# Antibody edits at the surface of a Campylobacter RusA-family endodeoxyribonuclease

The target is a RusA-family endodeoxyribonuclease from Campylobacter, or possibly one domain of it. The site consists mainly of β-strands and adjoining loops, with a mixture of charged, polar and hydrophobic side chains.

Target sequence: MKLVYVLRLENLTYNPVPYKRTTQRQKWVDKGYKKYLAFKELLRWQFKAQNKAEPRLSGRYHVSIVATYKDKTHGDTDNIAKGVNDALFSDDKLVSGDYDFRYGKFGGLEVKIYKVE

Starting antibody Fv: VH: EVQLQESGPSLVKPSQTLSLTCSVTGDSVSRKSYSWIRKFPGNKLEYMGYIFDGGDILYHPSLKSRISITRDTSKNQHYLQLSSVTTEDTATYYCANNNAKYWGEGTLVTVSA VL: DIVLTQSPATLSVTPGDSVSLSCRASQSIETYLHWYQQKSHESPRLLIKYAEQRLSGIPSRFSGSGSGTDFTLSINSVETEDFGMYFCQQAESLPATFGGGTKLEIK

Numbering is sequential along each chain, and residues not labelled heavy-chain or light-chain belong to the target. All structures and binding effects are computational predictions, with no experimental measurement behind them. Each variant is made from and compared with the current lead, initially the starting Fv.

## CDR-L1 and its partner loops

In a word, the prediction for heavy-chain D53G with light-chain Y32I is worse. Heavy-chain D53, in CDR-H2, gives up its hydrogen bond to the G97 backbone. In CDR-L1, isoleucine only grazes E110, which the tyrosine both lies against and hydrogen-bonds. Heavy-chain N99 also loses contact with D100. Either edit could be responsible.

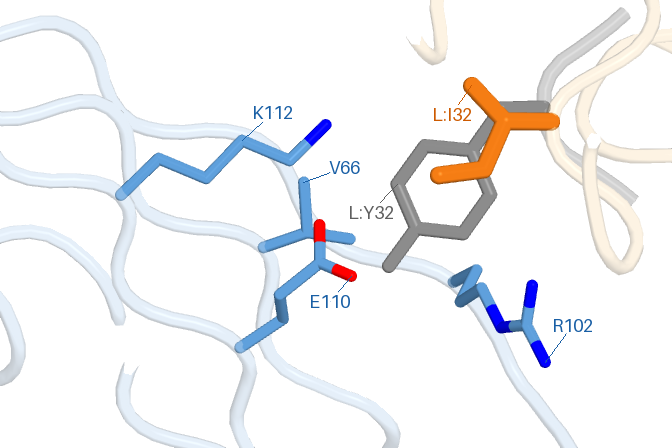
Light-chain Y32I near V66, R102, E110 and K112, with the old side chain gray, the new one orange and target residues blue. In every panel, a dashed line is a polar contact in that particular model; the text follows the consensus of the predictions, so the two can differ.

Following light-chain Y32D and L94D, predicted binding is greatly reduced. The variant cannot be placed on the target with confidence, so its contacts are unknown. An aspartate replacing light-chain Y32 might repel E110, while the other adds charge in CDR-L3 where leucine skims H62 and Y114.

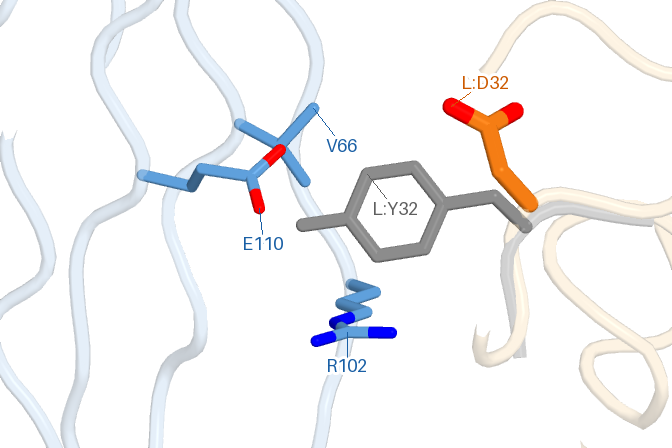
Light-chain Y32D, laid onto the earlier design's pose, with V66, R102 and E110.

Heavy-chain N99L with light-chain T31L neither helps nor hurts predicted binding. In CDR-H3, leucine rests against D100 just as asparagine does. The light-chain leucine cannot keep threonine's hydrogen bond to R102, which suggests that this bond is dispensable. The starting Fv remains the current lead.

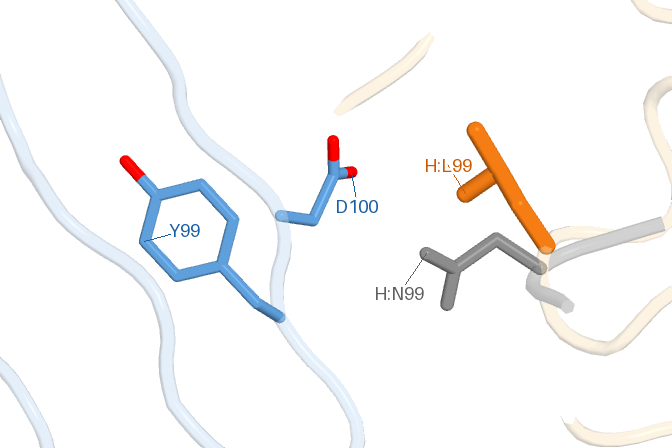
Heavy-chain N99L beside target Y99 and D100.

## CDR-H3 and CDR-H2

With heavy-chain N99R in place, the binder is predicted to outperform the current lead. Arginine preserves the contact with D100 and adds a salt bridge to D98 and hydrogen bonds to S64 and the I65 backbone. A long, positive side chain appears well suited to this acidic stretch, where asparagine and leucine only make packing contact. The edit is carried forward.

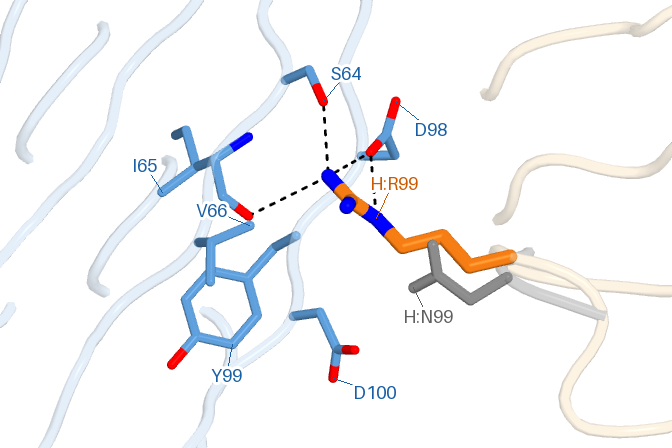
Heavy-chain N99R with S64, I65, D98 and D100.

Bearing heavy-chain F52H and light-chain S93Y, the binder is expected to bind much less strongly. In CDR-H2, phenylalanine lies against M1 and H62; histidine leaves M1 and hydrogen-bonds to H62 and S96. Heavy-chain D53 and D56 lose their hydrogen bonds to the G97 backbone and S96, respectively, although light-chain E92 gains a salt bridge to R8. Light-chain position 93 makes no persistent contact either way. The new polar contacts may be a poor exchange for hydrophobic packing, but the edits are not separated.

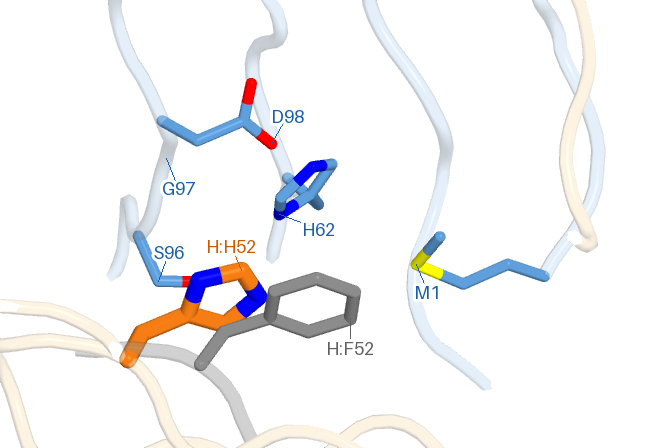
Heavy-chain F52H with M1, H62, S96 and G97.

For heavy-chain R99Y, the computed verdict is worse. Tyrosine settles against target Y99 and abandons S64, I65, D98 and D100, while heavy-chain S33 loses a hydrogen bond to the G97 backbone. The ring offers bulk without charge, supporting the inference that arginine's charge and hydrogen bonds are what count here.

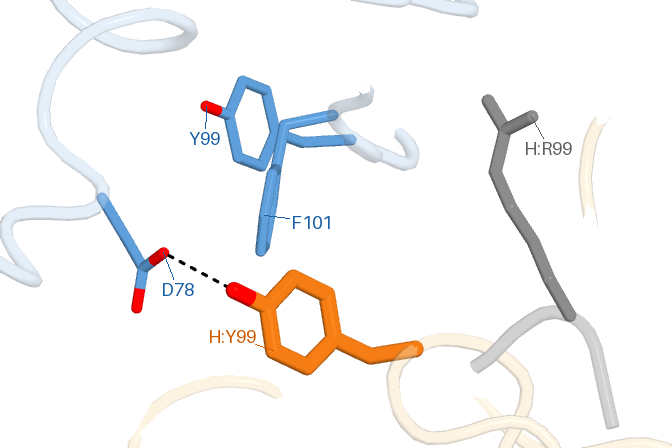
Heavy-chain R99Y, with the old binder laid onto the new pose, near target D78, Y99 and F101.

After heavy-chain D56V and light-chain P95M, predicted binding is enhanced. The CDR-H2 valine trades a salt bridge to R60 and a hydrogen bond to S96 for packing against M1 and S96, while staying against V116. Neither proline nor methionine holds a target contact, but the neighbouring light-chain L94 now meets M1 and H62. Heavy-chain N98 gains a hydrogen bond to the backbone of target Y99, and heavy-chain R99 loses its bond to I65. A more hydrophobic surface around M1 may explain the gain. Both edits enter the current lead.

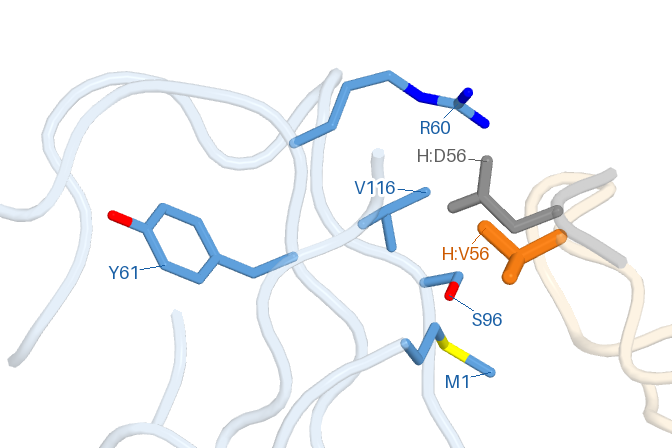
Heavy-chain D56V with M1, R60, S96 and V116.

Evaluated alone, heavy-chain F52L hurts predicted binding. Leucine still reaches M1 and H62 but misses D98, which phenylalanine touches in the current lead. Heavy-chain V56 also leaves S96, and heavy-chain N98 loses its bond to target Y99. A broad ring probably fills this space and supports the nearby contacts better than a branched aliphatic group.

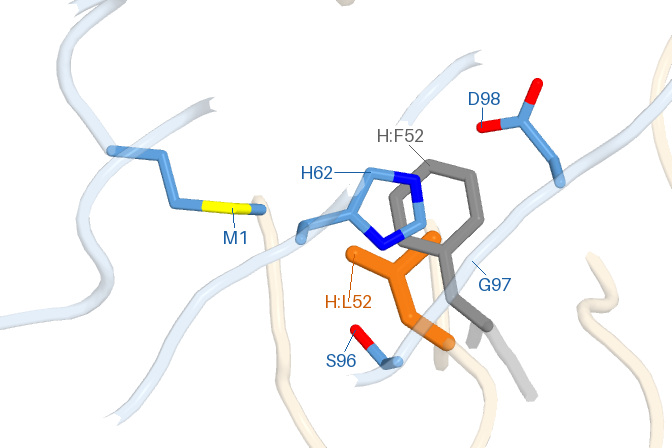
Heavy-chain F52L with M1, H62 and D98.

## Aromatic contacts and the interface rim

With heavy-chain R31K and light-chain E30G in place, the binder roughly matches the current lead in predicted binding. Neither basic residue in CDR-H1 engages the target steadily. In CDR-L1, glycine removes both a salt bridge to R8 and an unfavourable approach to E110, effects that may cancel.

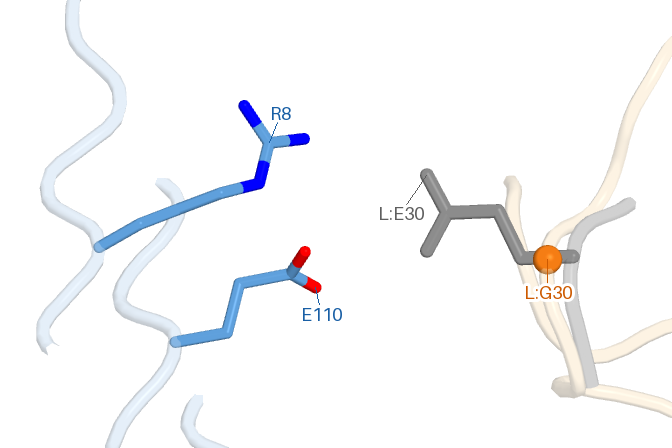
Light-chain E30G near R8 and E110.

Bearing heavy-chain F52W, the binder has essentially unchanged predicted strength. Tryptophan keeps M1 and H62, although the D98 contact disappears and light-chain L94 leaves H62. Since leucine also misses D98 and fares worse, a large hydrophobic ring seems more important than that particular contact. Phenylalanine is retained.

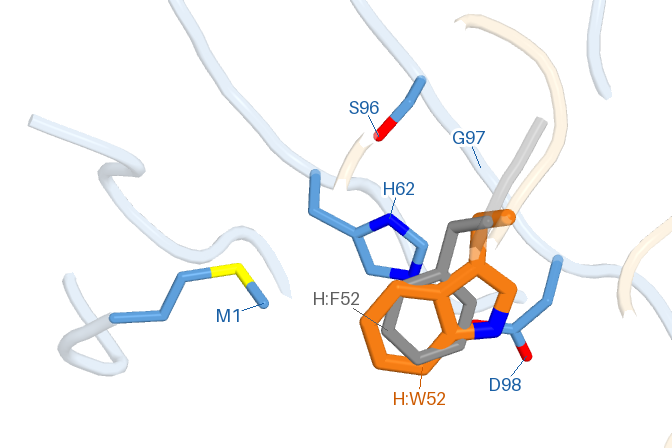
Heavy-chain F52W with M1, H62 and D98.

The predicted effect of light-chain Y32S with Q53N is best summed up as neutral. In CDR-L2, the shorter amide still lies against R102 and Y103 and hydrogen-bonds to the Y103 backbone. Serine forfeits the tyrosine's contacts with E110, and light-chain E92 moves near that like charge. The contacts do not explain this tolerance, but the tyrosine is apparently not essential, so its loss alone need not explain the earlier declines.

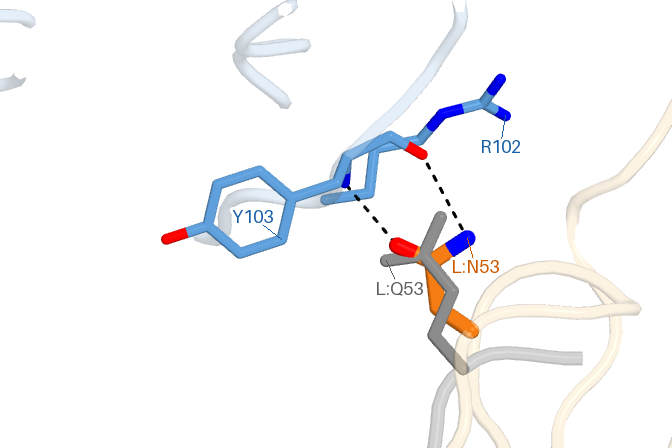
Light-chain Q53N beside R102 and Y103.

Following heavy-chain K32R, predicted binding is practically unaltered. Both side chains merely brush D78 from CDR-H1, so the exchange preserves the charge and adds no interaction. The current lead is unchanged.

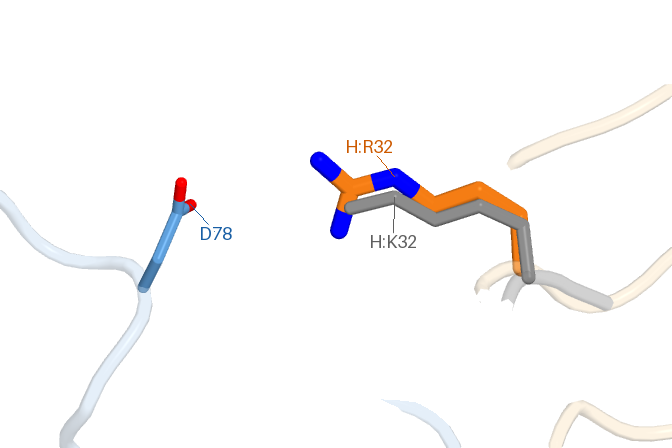
Heavy-chain K32R near D78.

## CDR-H2, CDR-L1 and CDR-L2

Heavy-chain L58I together with light-chain Y50V hurts predicted binding severely. The CDR-H2 isoleucine touches M1 as leucine does. In CDR-L2, tyrosine spans V66, D100 and R102 and hydrogen-bonds to D100, whereas valine retains only R102. Heavy-chain F52 and light-chain L94 also leave M1, and heavy-chain V56 leaves V116. Removal of the tyrosine is the likelier cause, though it is not tested alone.

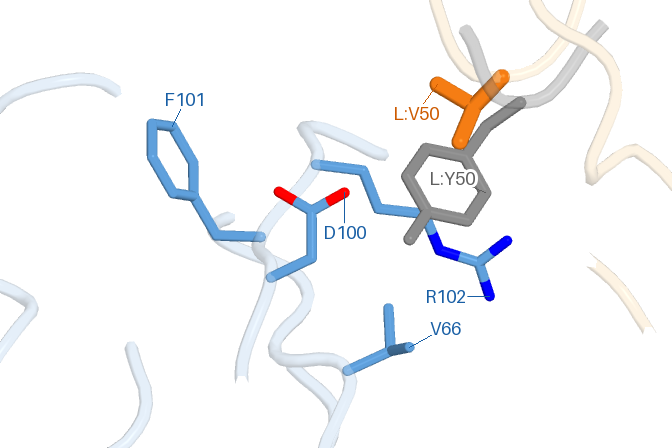
Light-chain Y50V with V66, D100 and R102.

With heavy-chain V56A in place, the binder is predicted to be about level with the current lead. Alanine only skims M1, S96 and V116, and heavy-chain L58 and light-chain L94 lose M1. Valine's packing therefore seems unnecessary, and the earlier gain may owe more to removing the aspartate or to light-chain P95M. Valine stays.

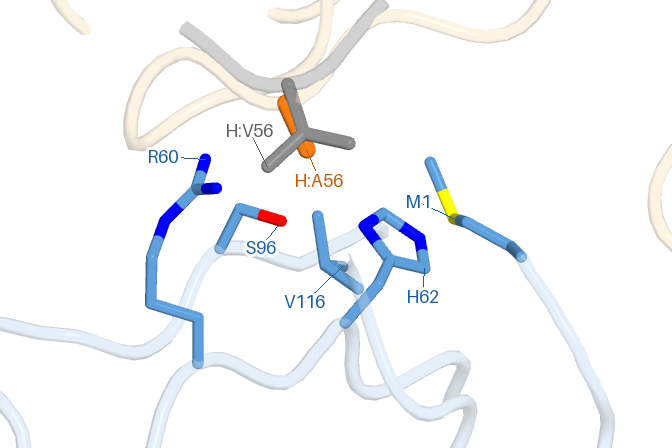
Heavy-chain V56A with M1, S96 and V116.

Bearing heavy-chain G54K and light-chain E30R, the binder is expected to bind more strongly. Where glycine hardly reaches S96, the CDR-H2 lysine hydrogen-bonds to the backbones of D92 and V95. The light-chain arginine turns repulsion from E110 into a salt bridge, though it gives up the bridge to R8 and sits near the like charges of R8 and K112. Either edit could supply the gain, and both join the current lead.

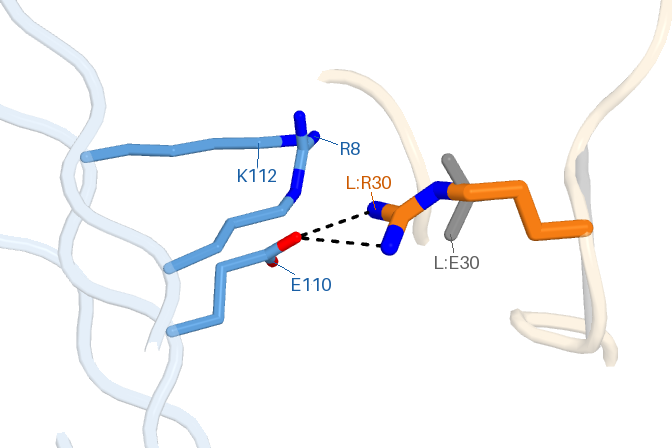
Light-chain E30R with R8, E110 and K112.

Heavy-chain K54G with light-chain Y50K is, by prediction, far worse. Reverting to glycine removes the bonds to D92 and V95. The light-chain lysine forms a salt bridge with D100 and touches R102, but leaves V66 uncovered. Heavy-chain F52 also loses M1, light-chain T31 its bond to R102, and light-chain Y32 its packing against E110. Charge pairing does not appear to replace the ring, although the reversion may share the blame.

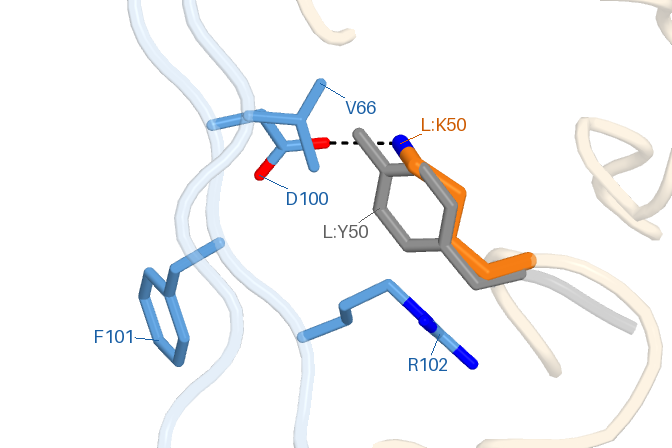
Light-chain Y50K with V66, D100 and R102.

Following light-chain Y32W and Y50T, predicted binding is sharply reduced. Tryptophan keeps the tyrosine's contact with V66 and reaches R102, but loses E110. Threonine touches only R102, giving up V66 and D100. Every variant lacking light-chain Y50 fares much worse, which points to that residue, although each carries a second edit.

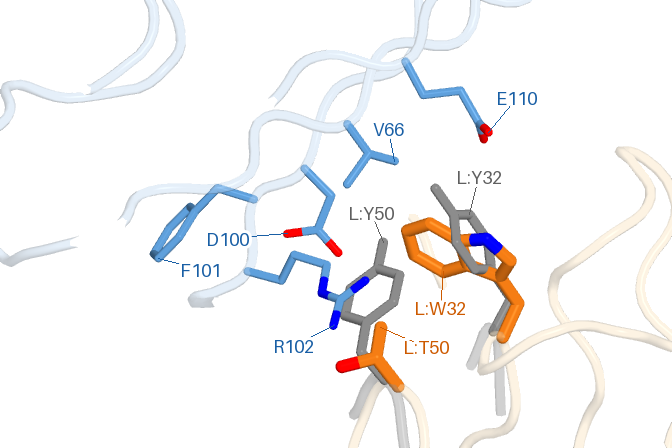
Light-chain Y32W and Y50T with V66, D100, R102 and E110.

## The assembled interface

The best design overall carries heavy-chain G54K, D56V and N99R with light-chain E30R and P95M. It is predicted to bind far better than the starting Fv, and its interface is modelled with confidence.

Final Fv: VH: EVQLQESGPSLVKPSQTLSLTCSVTGDSVSRKSYSWIRKFPGNKLEYMGYIFDKGVILYHPSLKSRISITRDTSKNQHYLQLSSVTTEDTATYYCANNRAKYWGEGTLVTVSA VL: DIVLTQSPATLSVTPGDSVSLSCRASQSIRTYLHWYQQKSHESPRLLIKYAEQRLSGIPSRFSGSGSGTDFTLSINSVETEDFGMYFCQQAESLMATFGGGTKLEIK

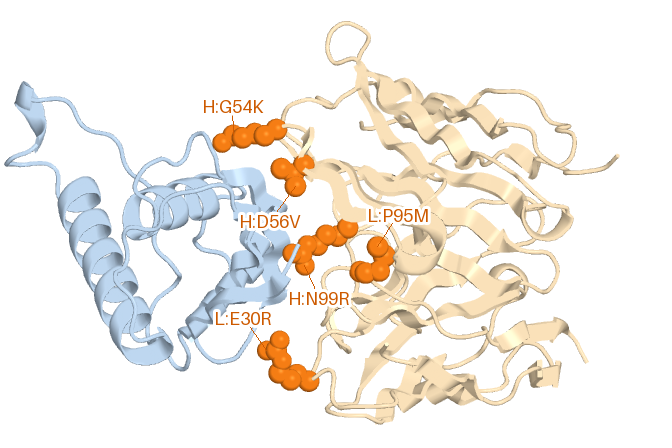
The whole final complex, with the target pale blue, the binder pale orange and side chains that differ from the start as orange spheres.

The predictions favour a long, positive side chain at heavy-chain position 99, reaching D98 and S64, and a large hydrophobic ring at heavy-chain position 52 against M1 and H62. Single edits support both. Paired edits favour tyrosine at light-chain position 50 across V66, D100 and R102, and heavy-chain K54 at the D92 and V95 backbones together with light-chain R30 facing E110. A small nonpolar residue suffices at heavy-chain position 56 alongside light-chain M95.

Heavy-chain D53 at the G97 backbone, light-chain K49 at D100, a light-chain amide at position 53 beside Y103, and light-chain E92 at K112 complete the polar network, though their individual contributions are unresolved. The predictions disfavour replacing light-chain Y50 with a small or charged residue, putting leucine or possibly histidine at heavy-chain position 52, exchanging heavy-chain R99 for an uncharged residue, and introducing aspartates together at light-chain positions 32 and 94.